# Exploring a minibinder interface on Endonuclease I

Let's begin with the surface of Endonuclease I that our binder covers. Strands run through it, presenting a leucine, a tyrosine, an aspartate and an arginine. Around them lie loops and helices carrying several acidic side chains, a few basic ones, and the aromatic residues near the end of the chain.

Here is the target: MTSRQQSRQATKKKRLQPQPTSKYKSKFEAAFADSLHKKKIKFTYETISIDYTISYSYRPDFILNDFYCETKGYFSSEDRRKHLVIKKTRPELDIRFCFQNSKTKLTKAKNSISYAKWCERHGFLYCDKFIPTEWYA

And here is the starting binder, 83 residues long: MSLEARIAELRARLEKDLPPEFRPEFLRILARHARIGAAASEGQRSAVMQSLLSSLGGIIRRLGRVDPETAERLRRRRDEVVR

This is the structural model for those sequences.
């Protein structure tokens, strides 16, 4: 560790403040960069960004004639994020929710919105306990 | 513009260019969403429209597997209605 690391170890549990530190993120990276310098190997460090993708598959709970229905007792932040991505990338999929209780709040916070309000805000049809007649008749 | 007016416009702009084999499903989806919209609370109005557009997108995507030019034209017309 260089002298810049002294400021880092002294501040565990202290308030965040922006601090310039070593150019490298670890002692190993710094040693590696030093070895490249010693061998006169040209390099740059963290100068570019390269985009990549990861593919996921979604398996609907229930597949009905005109739509997919997800049943949820607990509607987690992971579930919500997943369905927002699916709505953006596959807008032709009509996915609706059936909750045990759509008035359930997303979090324990006093001002948290409900599952129902989240669905209304993001444009998802929802129901409680069983699908309404107008969805299938 | 009301959901009912948008449904009427979607029918007027899309039905005639759909091949006959797609029309029964198209008309069923429109009629169903009119009923869903009539039963929906004020907070659900946007979601009803989005559900309708998703279902129409499914039809258009399936049409695109056999007639990509017509599917693209219908997609553009749908998007104009909702703009």
């Amino acid at each position: 560790m260089t002298s810049r690391q002294q400021s880092r170890q002294a501040t565990k549990k202290k308030r965040l403040q922006p601090q310039p530190t070593s150019k490298y993120k670890s002692k190993f990276e710094a040693a590696f960069a030093d070895s490249l310098h010693k061998k006169k190997i040209k390099f740059t460090y963290e100068t570019i960004s390269i985009d990549y993708t990861i593919s996921y598959s979604y398996r609907p709970d229930f597949i009905l004639n005109d739509f997919y229905c997800e049943t949820k007792g607990y509607f987690s932040s992971e579930d919500r994020r997943k369905h927002l991505v699916i709505k953006k990338t596959r807008p032709e999929l009509d996915i609706r929710f059936c909750f045990q209780n759509s008035k359930t709040k997303l979090t324990k916070a006093k001002n948290s919105i409900s599952y129902a309000k989240w669905c209304e805000r993001h444009g998802f049809l929802y129901c409680d306990k069983f699908i309404p007649t107008e969805w299938y008749a | 513009m009301s959901l009912e007016a948008r449904i009427a416009e979607l029918r007027a702009r899309l039905e005639k260019d759909l091949p006959p084999e797609f029309r029964p499903e198209f008309l069923r989806i429109l009629a169903r969403h009119a009923r869903i919209g009539a039963a929906a609370s004020e907070g659900q109005r946007s979601a009803v429209m989005q559900s309708l557009l998703s279902s129409l997108g499914g039809i258009i995507r399936r049409l695109g597997r056999v007639d990509p030019e017509t599917a693209e034209r219908l997609r553009r017309r749908r998007d104009e209605v909702v703009r």

Every structure and binding effect we discuss is computed, and none is measured.

The binder uses two helices. From helix 2, Arg28 and Arg32 form salt bridges with target Asp66, while Ile36 rests against target Leu125, Glu134 and Trp135. From helix 3, Ala47 covers target residues Gly123 to Leu125, and Ser51 hydrogen-bonds to target Asp94 and Arg96. Each variant is built on, and compared with, the best design so far, which we call the working design.

## Ser54Ala

Ser54Ala, in helix 3, is predicted to improve binding. The serine hydrogen-bonds to the backbone of target Pro91 and lies against target Glu92 and Asp94. Alanine gives up the bond but keeps the packing. A hydroxyl must shed water to enter an interface, and perhaps this bond does not repay that cost. We carry Ala54 forward.

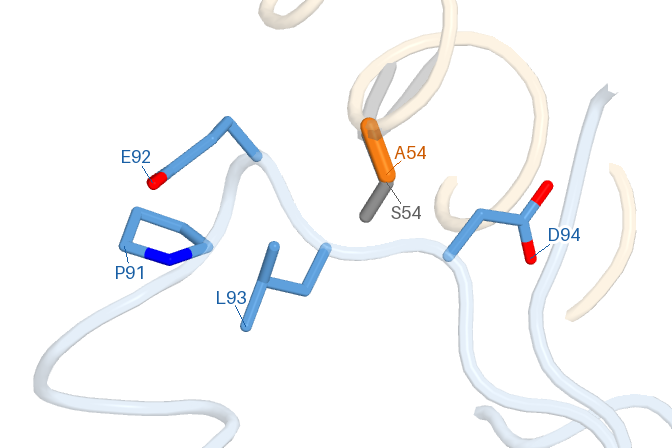
Ser54Ala beside target Pro91, Glu92 and Asp94, with the old side chain gray, the new one orange and target residues blue. Here and below, any dashes link polar atoms that lie close in one sampled model; the discussion ignores those that don't recur across predictions.

## Ile29Lys and Ser46Asn

With Ile29Lys in helix 2 and Ser46Asn in helix 3, computed binding goes up. Lysine, like isoleucine, only grazes target Asp66. Asparagine brushes target Glu120, Arg121 and Gly123, where serine has no lasting contact. Elsewhere, binder Glu25 no longer sits near the like-charged Asp66, and binder Arg32 loses contact with target Trp135. Better electrostatics may contribute, but we cannot credit either mutation alone. Both join the working design.

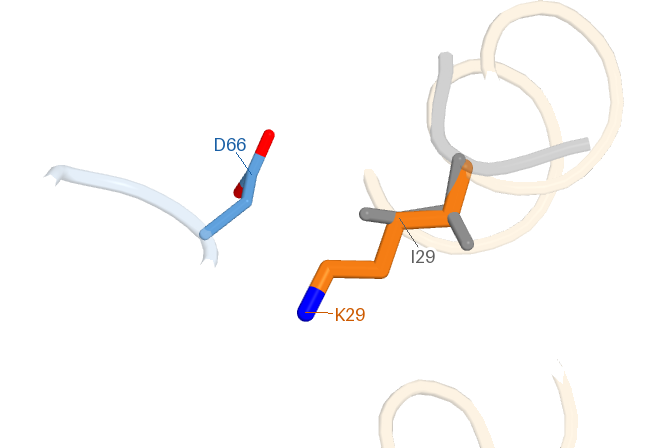
Ile29Lys with target Asp66.

## Gln44Ser

Gln44Ser, in helix 3, is expected to give a much weaker binder. Glutamine lies against target Tyr126, whereas serine hardly reaches that residue or target Glu120. Binder Ser41 gains a hydrogen bond to Glu120, but apparently that cannot replace the packing on the tyrosine. We keep Gln44.

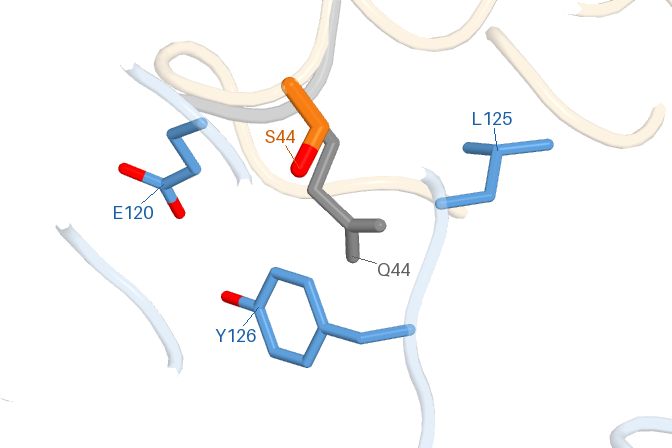
Gln44Ser with target Glu120, Leu125 and Tyr126.

## Gln44Arg and Gln50Glu

The helix 3 pair Gln44Arg and Gln50Glu is disfavored by the calculation. Arginine retains the packing on target Tyr126, hydrogen-bonds to its side chain and backbone, and reaches target Glu120. Glutamate stays against target Gly123 and adds a salt bridge to target Lys87. These richer contacts do not explain the loss, and we adopt neither mutation.

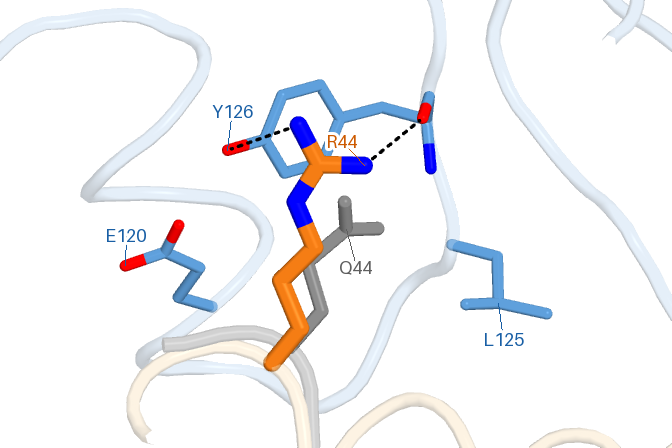
Gln44Arg beside target Glu120, Leu125 and Tyr126.

## Ala39Met and Asn46Gln

Combining Ala39Met in helix 2 with Asn46Gln in helix 3 is predicted to impair binding. Methionine leans on target Glu134, as alanine already does, while glutamine loses asparagine's light contacts with target Glu120, Arg121 and Gly123. Both side chains grow without finding a new partner, and either could be responsible. The working design stands.

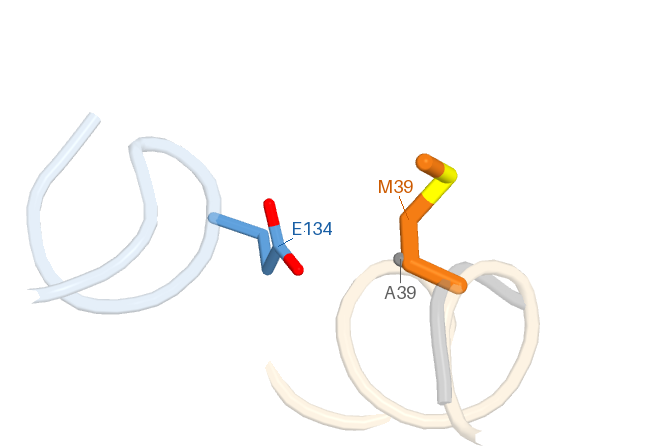
Ala39Met with target Glu134.

## Gln50Glu

Now take Gln50Glu alone: computed binding is essentially unchanged. The residue trades packing on target Gly123 for a salt bridge with target Lys87, seemingly an even exchange. That points to Gln44Arg as the likelier liability in the earlier pair, although the two mutations could interact. We retain Gln50.

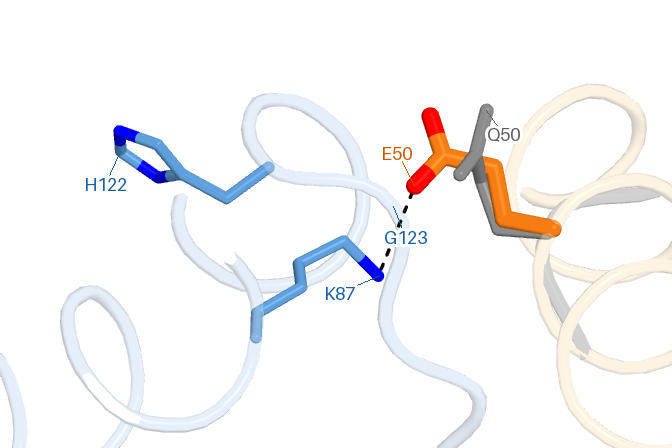
Gln50Glu with target Lys87, His122 and Gly123.

## Ile36Ala and Ser55Asn

Computed binding goes down with Ile36Ala in helix 2 and Ser55Asn in helix 3. Isoleucine nestles against target Leu125, Glu134 and Trp135, but alanine merely skims Glu134. Asparagine preserves serine's hydrogen bond to target Asp94, and binder Gln44 gains one to the backbone of target Tyr126. Lost hydrophobic packing is the natural suspect, though this pair does not isolate it. We discard both.

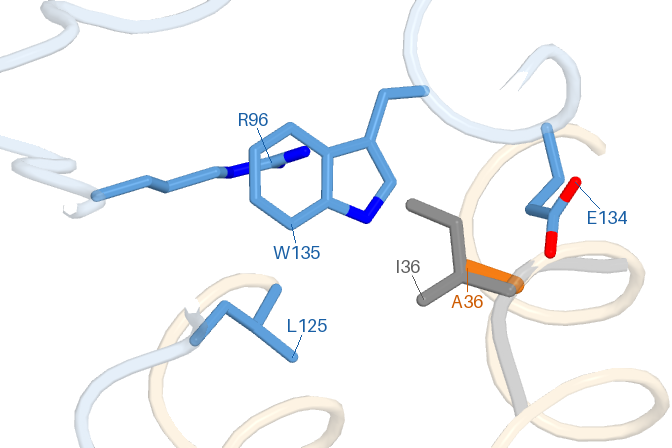
Ile36Ala among target Arg96, Leu125, Glu134 and Trp135.

## Gly43His

Gly43His, in helix 3, is predicted to diminish binding. Glycine scarcely meets target Glu120, while histidine settles against it. The added contact does not account for the result, though a ring may be awkward to accommodate here. Glycine stays.

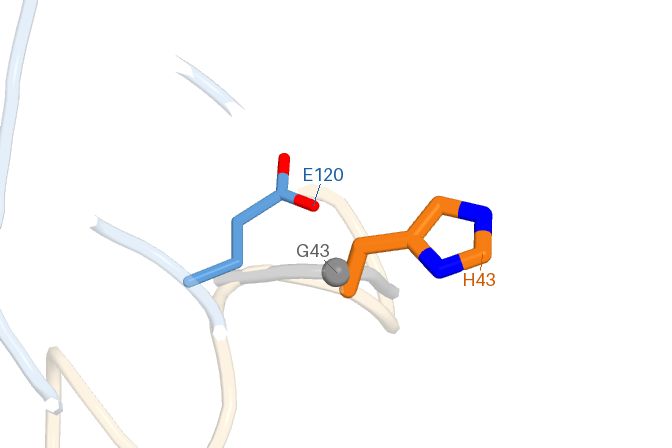
Gly43His with target Glu120.

## Lys29Tyr

The calculation strongly disfavors Lys29Tyr in helix 2. Tyrosine presses against target Asp66, which lysine only brushes, and binder Ser55 loses its hydrogen bond to target Asp94. Removing a positive charge near an aspartate may be costly, and the ring may also disturb how the helices sit. We keep the lysine.

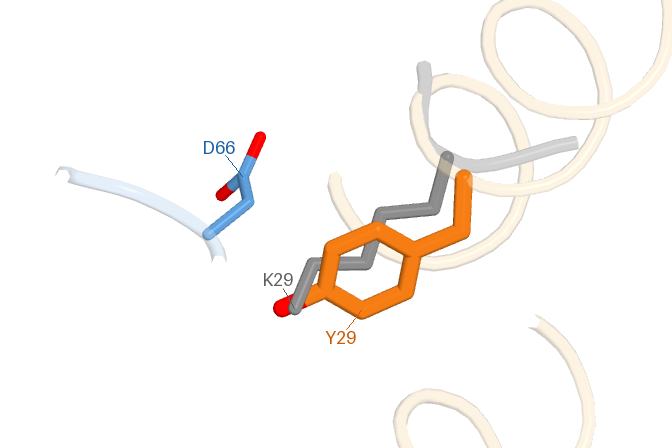
Lys29Tyr beside target Asp66.

## Ala54Arg

With Ala54Arg in helix 3, computed binding drops sharply. Alanine touches target Glu92 and Asp94. Arginine extends that to target Pro91 and Leu93 and hydrogen-bonds to the backbone of target Gly123. Why would more contact hurt? Plausibly, fitting a long, charged side chain against this loop costs more than the contacts return. Ala54 remains.

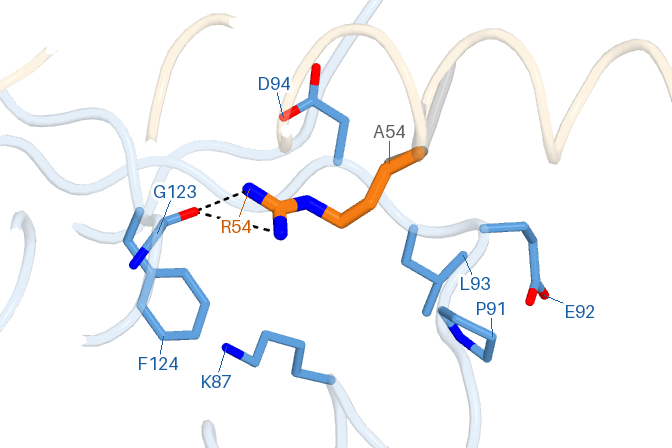
Ala54Arg with target Lys87, Pro91 through Asp94, Gly123 and Phe124.

## Arg61His

Arg61His, farther along helix 3, leaves predicted binding about where it is. Arginine forms a salt bridge with target Glu92 but also sits near the positive target Arg90. Histidine loses both interactions while still resting on Glu92, and binder Ala54 loses its contact with that glutamate. The lost attraction and the relieved repulsion may roughly cancel. We stay with Arg61.

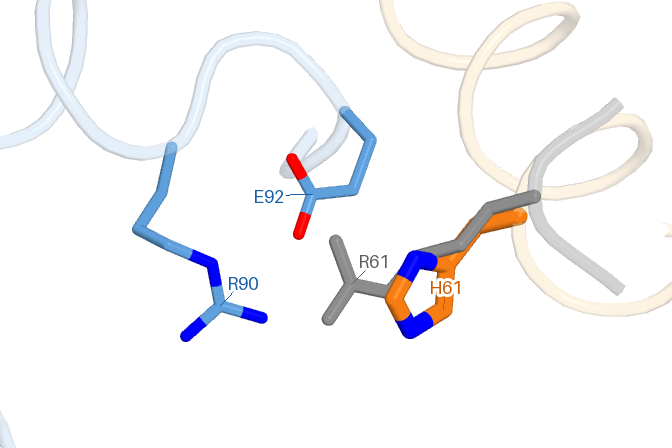
Arg61His with target Arg90 and Glu92.

## Arg32Asn and Ala54His

The variant carrying Arg32Asn in helix 2 and Ala54His in helix 3 is expected to be a far weaker binder. In the working design, Arg32 pairs with target Asp66, lies on Tyr136 and hydrogen-bonds to the Ala137 backbone, while binder Ala54 meets target Glu92 and Asp94. The variant cannot be placed reliably on the target, so we cannot describe new contacts or divide the blame. Neither mutation is kept.

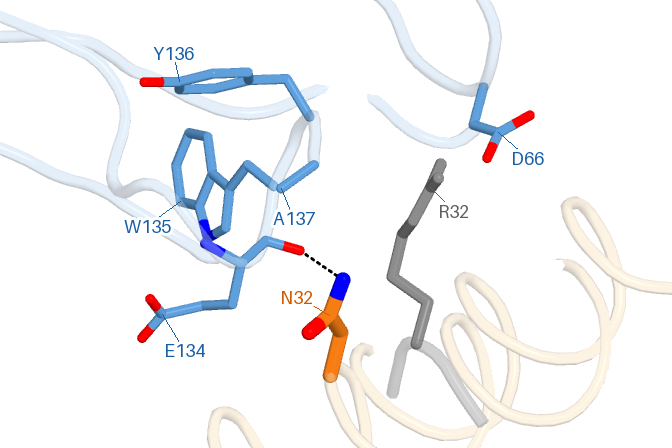
Arg32Asn with target Asp66 and Glu134 through Ala137.

## Ala54Glu

Ala54Glu is predicted to impair binding severely. In place of alanine's compact fit against target Glu92 and Asp94, glutamate contacts target Pro91, Leu93 and Asp94 and forms a salt bridge with target Lys87. It also brings its negative charge close to Asp94. Repulsion and crowding probably outweigh the bridge, and we keep alanine.

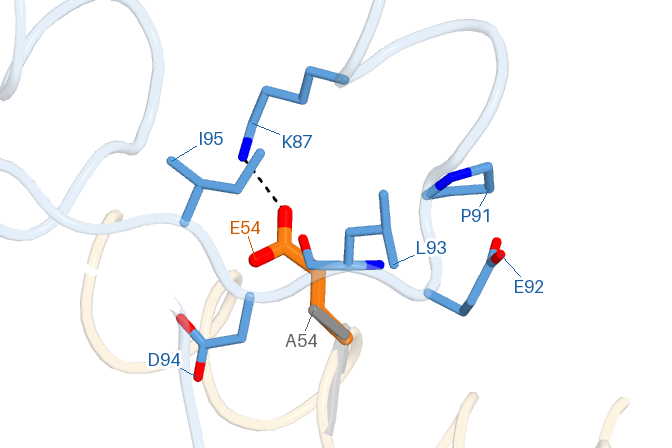
Ala54Glu with target Lys87 and Pro91 through Ile95.

## His33Tyr and Ala54Ser

Pair His33Tyr in helix 2 with the reversion Ala54Ser, and computed binding falls steeply. Tyrosine hydrogen-bonds to target Asp94 and Arg96, which histidine hardly reaches, and serine regains its bond to the backbone of target Pro91. Meanwhile, binder Arg28 loses its salt bridge with target Asp66, binder Arg32 leaves target Tyr136, and binder Ile36 leaves target Leu125. The new bonds may come at the expense of helix 2's seating. We set the pair aside.

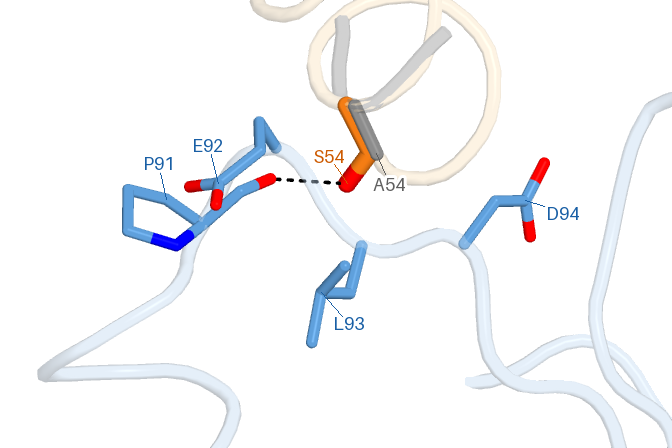
Ala54Ser with target Pro91, Glu92, Leu93 and Asp94.

## His33Glu

His33Glu is heavily disfavored by the calculation. Where histidine lightly touches target Asp94 and Arg96, glutamate makes a salt bridge with the arginine but also approaches the aspartate. It seems that a negative charge here cannot reach one without being repelled by the other. His33 stays.

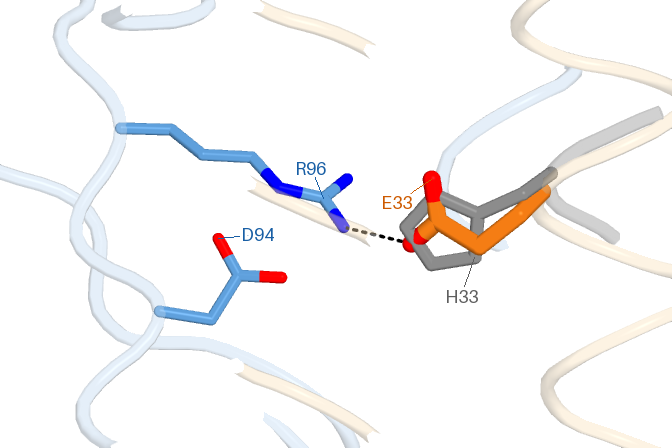
His33Glu with target Asp94 and Arg96.

## Arg35Ile and Val48Thr

Together, Arg35Ile in helix 2 and Val48Thr in helix 3 are predicted to diminish binding. Isoleucine exchanges arginine's hydrogen bond to the backbone of target Ala137 for packing on target Glu134. Threonine, like valine, just grazes target Leu125. Binder Arg32 gains a bond to the Glu134 backbone and contact with Ala137, but loses its salt bridge to target Asp66. Those lost arginine interactions may matter most, though we cannot separate the mutations. Both are dropped.

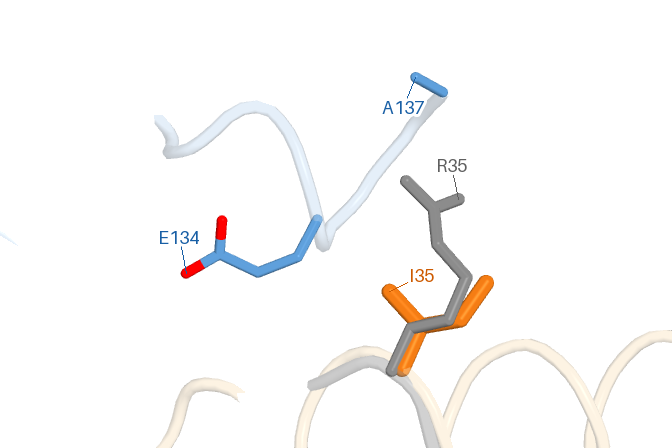
Arg35Ile with target Glu134 and Ala137.

## Ala54His

On its own, Ala54His is expected to make a much weaker binder. Alanine's fit against target Glu92 and Asp94 gives way to a complex with no dependable arrangement, perhaps because the ring lacks room. This mutation could therefore explain the earlier result with Arg32Asn, whose own effect remains unknown. The working design is unchanged.

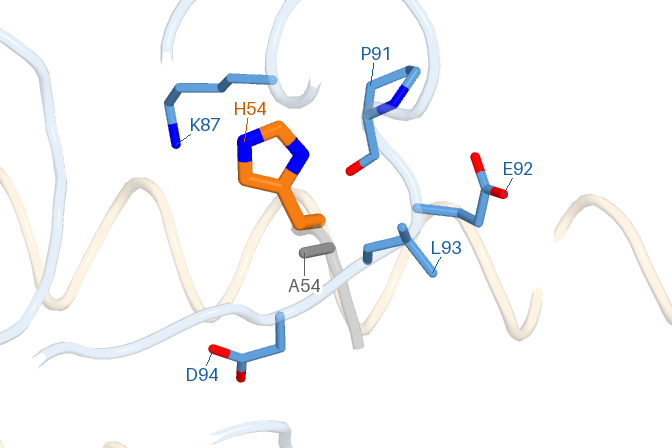
Ala54His with target Lys87 and Pro91 through Asp94.

## Ser41Asp and Val48Arg

Computed binding goes far down with Ser41Asp, in the loop between the two helices, and Val48Arg in helix 3. Serine only skims target Glu120, and aspartate puts a like charge beside it. Arginine, like valine, makes little contact with target Leu125. Binder Asn46 gains a hydrogen bond to the Glu120 backbone, while binder Arg32 loses its bond to target Ala137. Repulsion is a plausible cause, but the bulky arginine may contribute. We take neither.

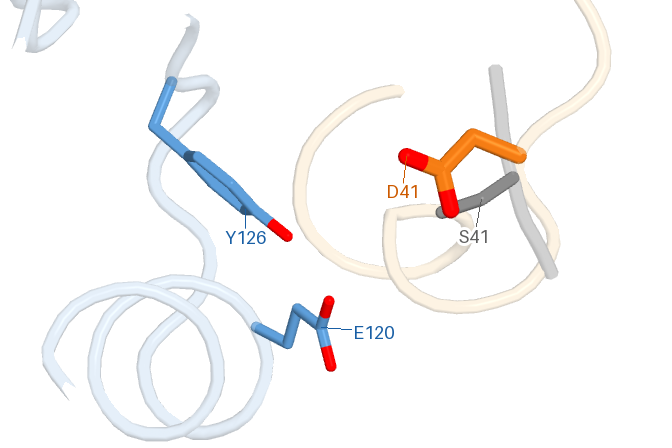
Ser41Asp with target Glu120 and Tyr126.

## Ala54Met

Ala54Met is predicted to diminish binding greatly. Methionine keeps alanine's contacts with target Glu92 and Asp94 and adds target Leu93. Because it is uncharged, charge alone cannot explain the pattern at this position, and limited space is the simpler inference. We keep Ala54.

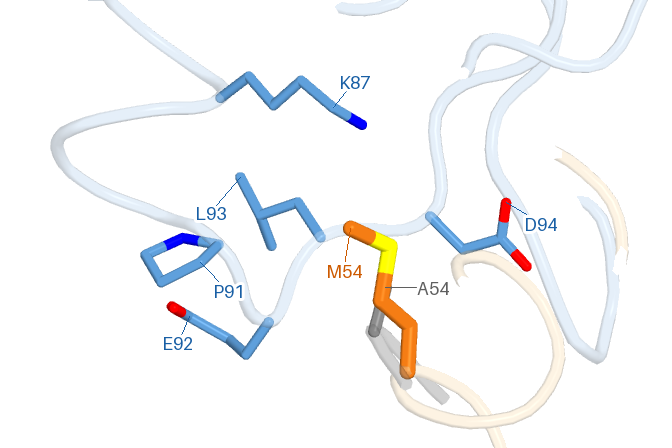
Ala54Met beside target Lys87 and Pro91 through Asp94.

## Ile29Lys, Ser46Asn and Ala54 together

The best design overall carries Ser54Ala, Ile29Lys and Ser46Asn. It is expected to be a much stronger binder than the starting design, and its interface is modelled with confidence.

Here is its sequence: MSLEARIAELRARLEKDLPPEFRPEFLRKLARHARIGAAASEGQRNAVMQSLLASLGGIIRRLGRVDPETAERLRRRRDEVVR

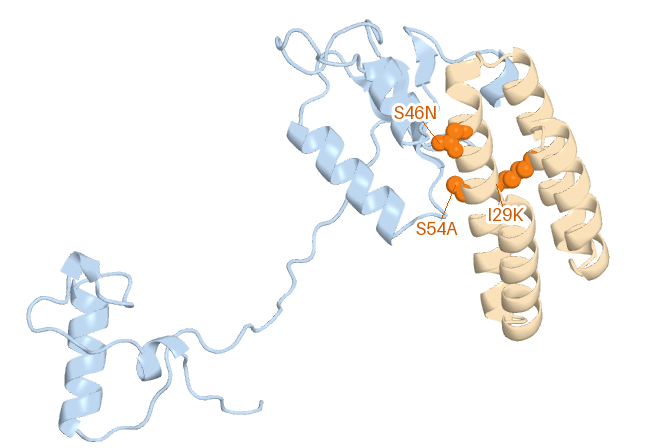
The whole final complex, with the target pale blue, the binder pale orange and the side chains that differ from the start as orange spheres.

So what does this target want? On binder helix 2, the predictions favor positive residues facing target Asp66 and the chain's end: arginines at 28, 32 and 35, with lysine preferred over tyrosine at 29. They also favor a substantial hydrophobic side chain, Ile36, against target Leu125 and Trp135. Much of this evidence comes from paired mutations or from contacts alone.

On binder helix 3, the clearest predicted preferences are a small, nonpolar alanine at 54 and a glutamine at 44, long enough to reach target Tyr126. Binder Asn46 is favored in company with Lys29. Binder Ala47 supplies close packing, and Ser51 and Ser55 offer small hydrogen-bonding groups to target Asp94, though none of these is tested alone. Binder positions 50 and 61 tolerate the substitutions tried.

The predictions argue against bulk at binder position 54, against rings at 29 and 43, and against acidic side chains close to target Asp94 or, less certainly, Glu120. Above all, they favor preserving the fit of both helices, since an extra salt bridge or hydrogen bond repeatedly fails to raise computed binding on this surface.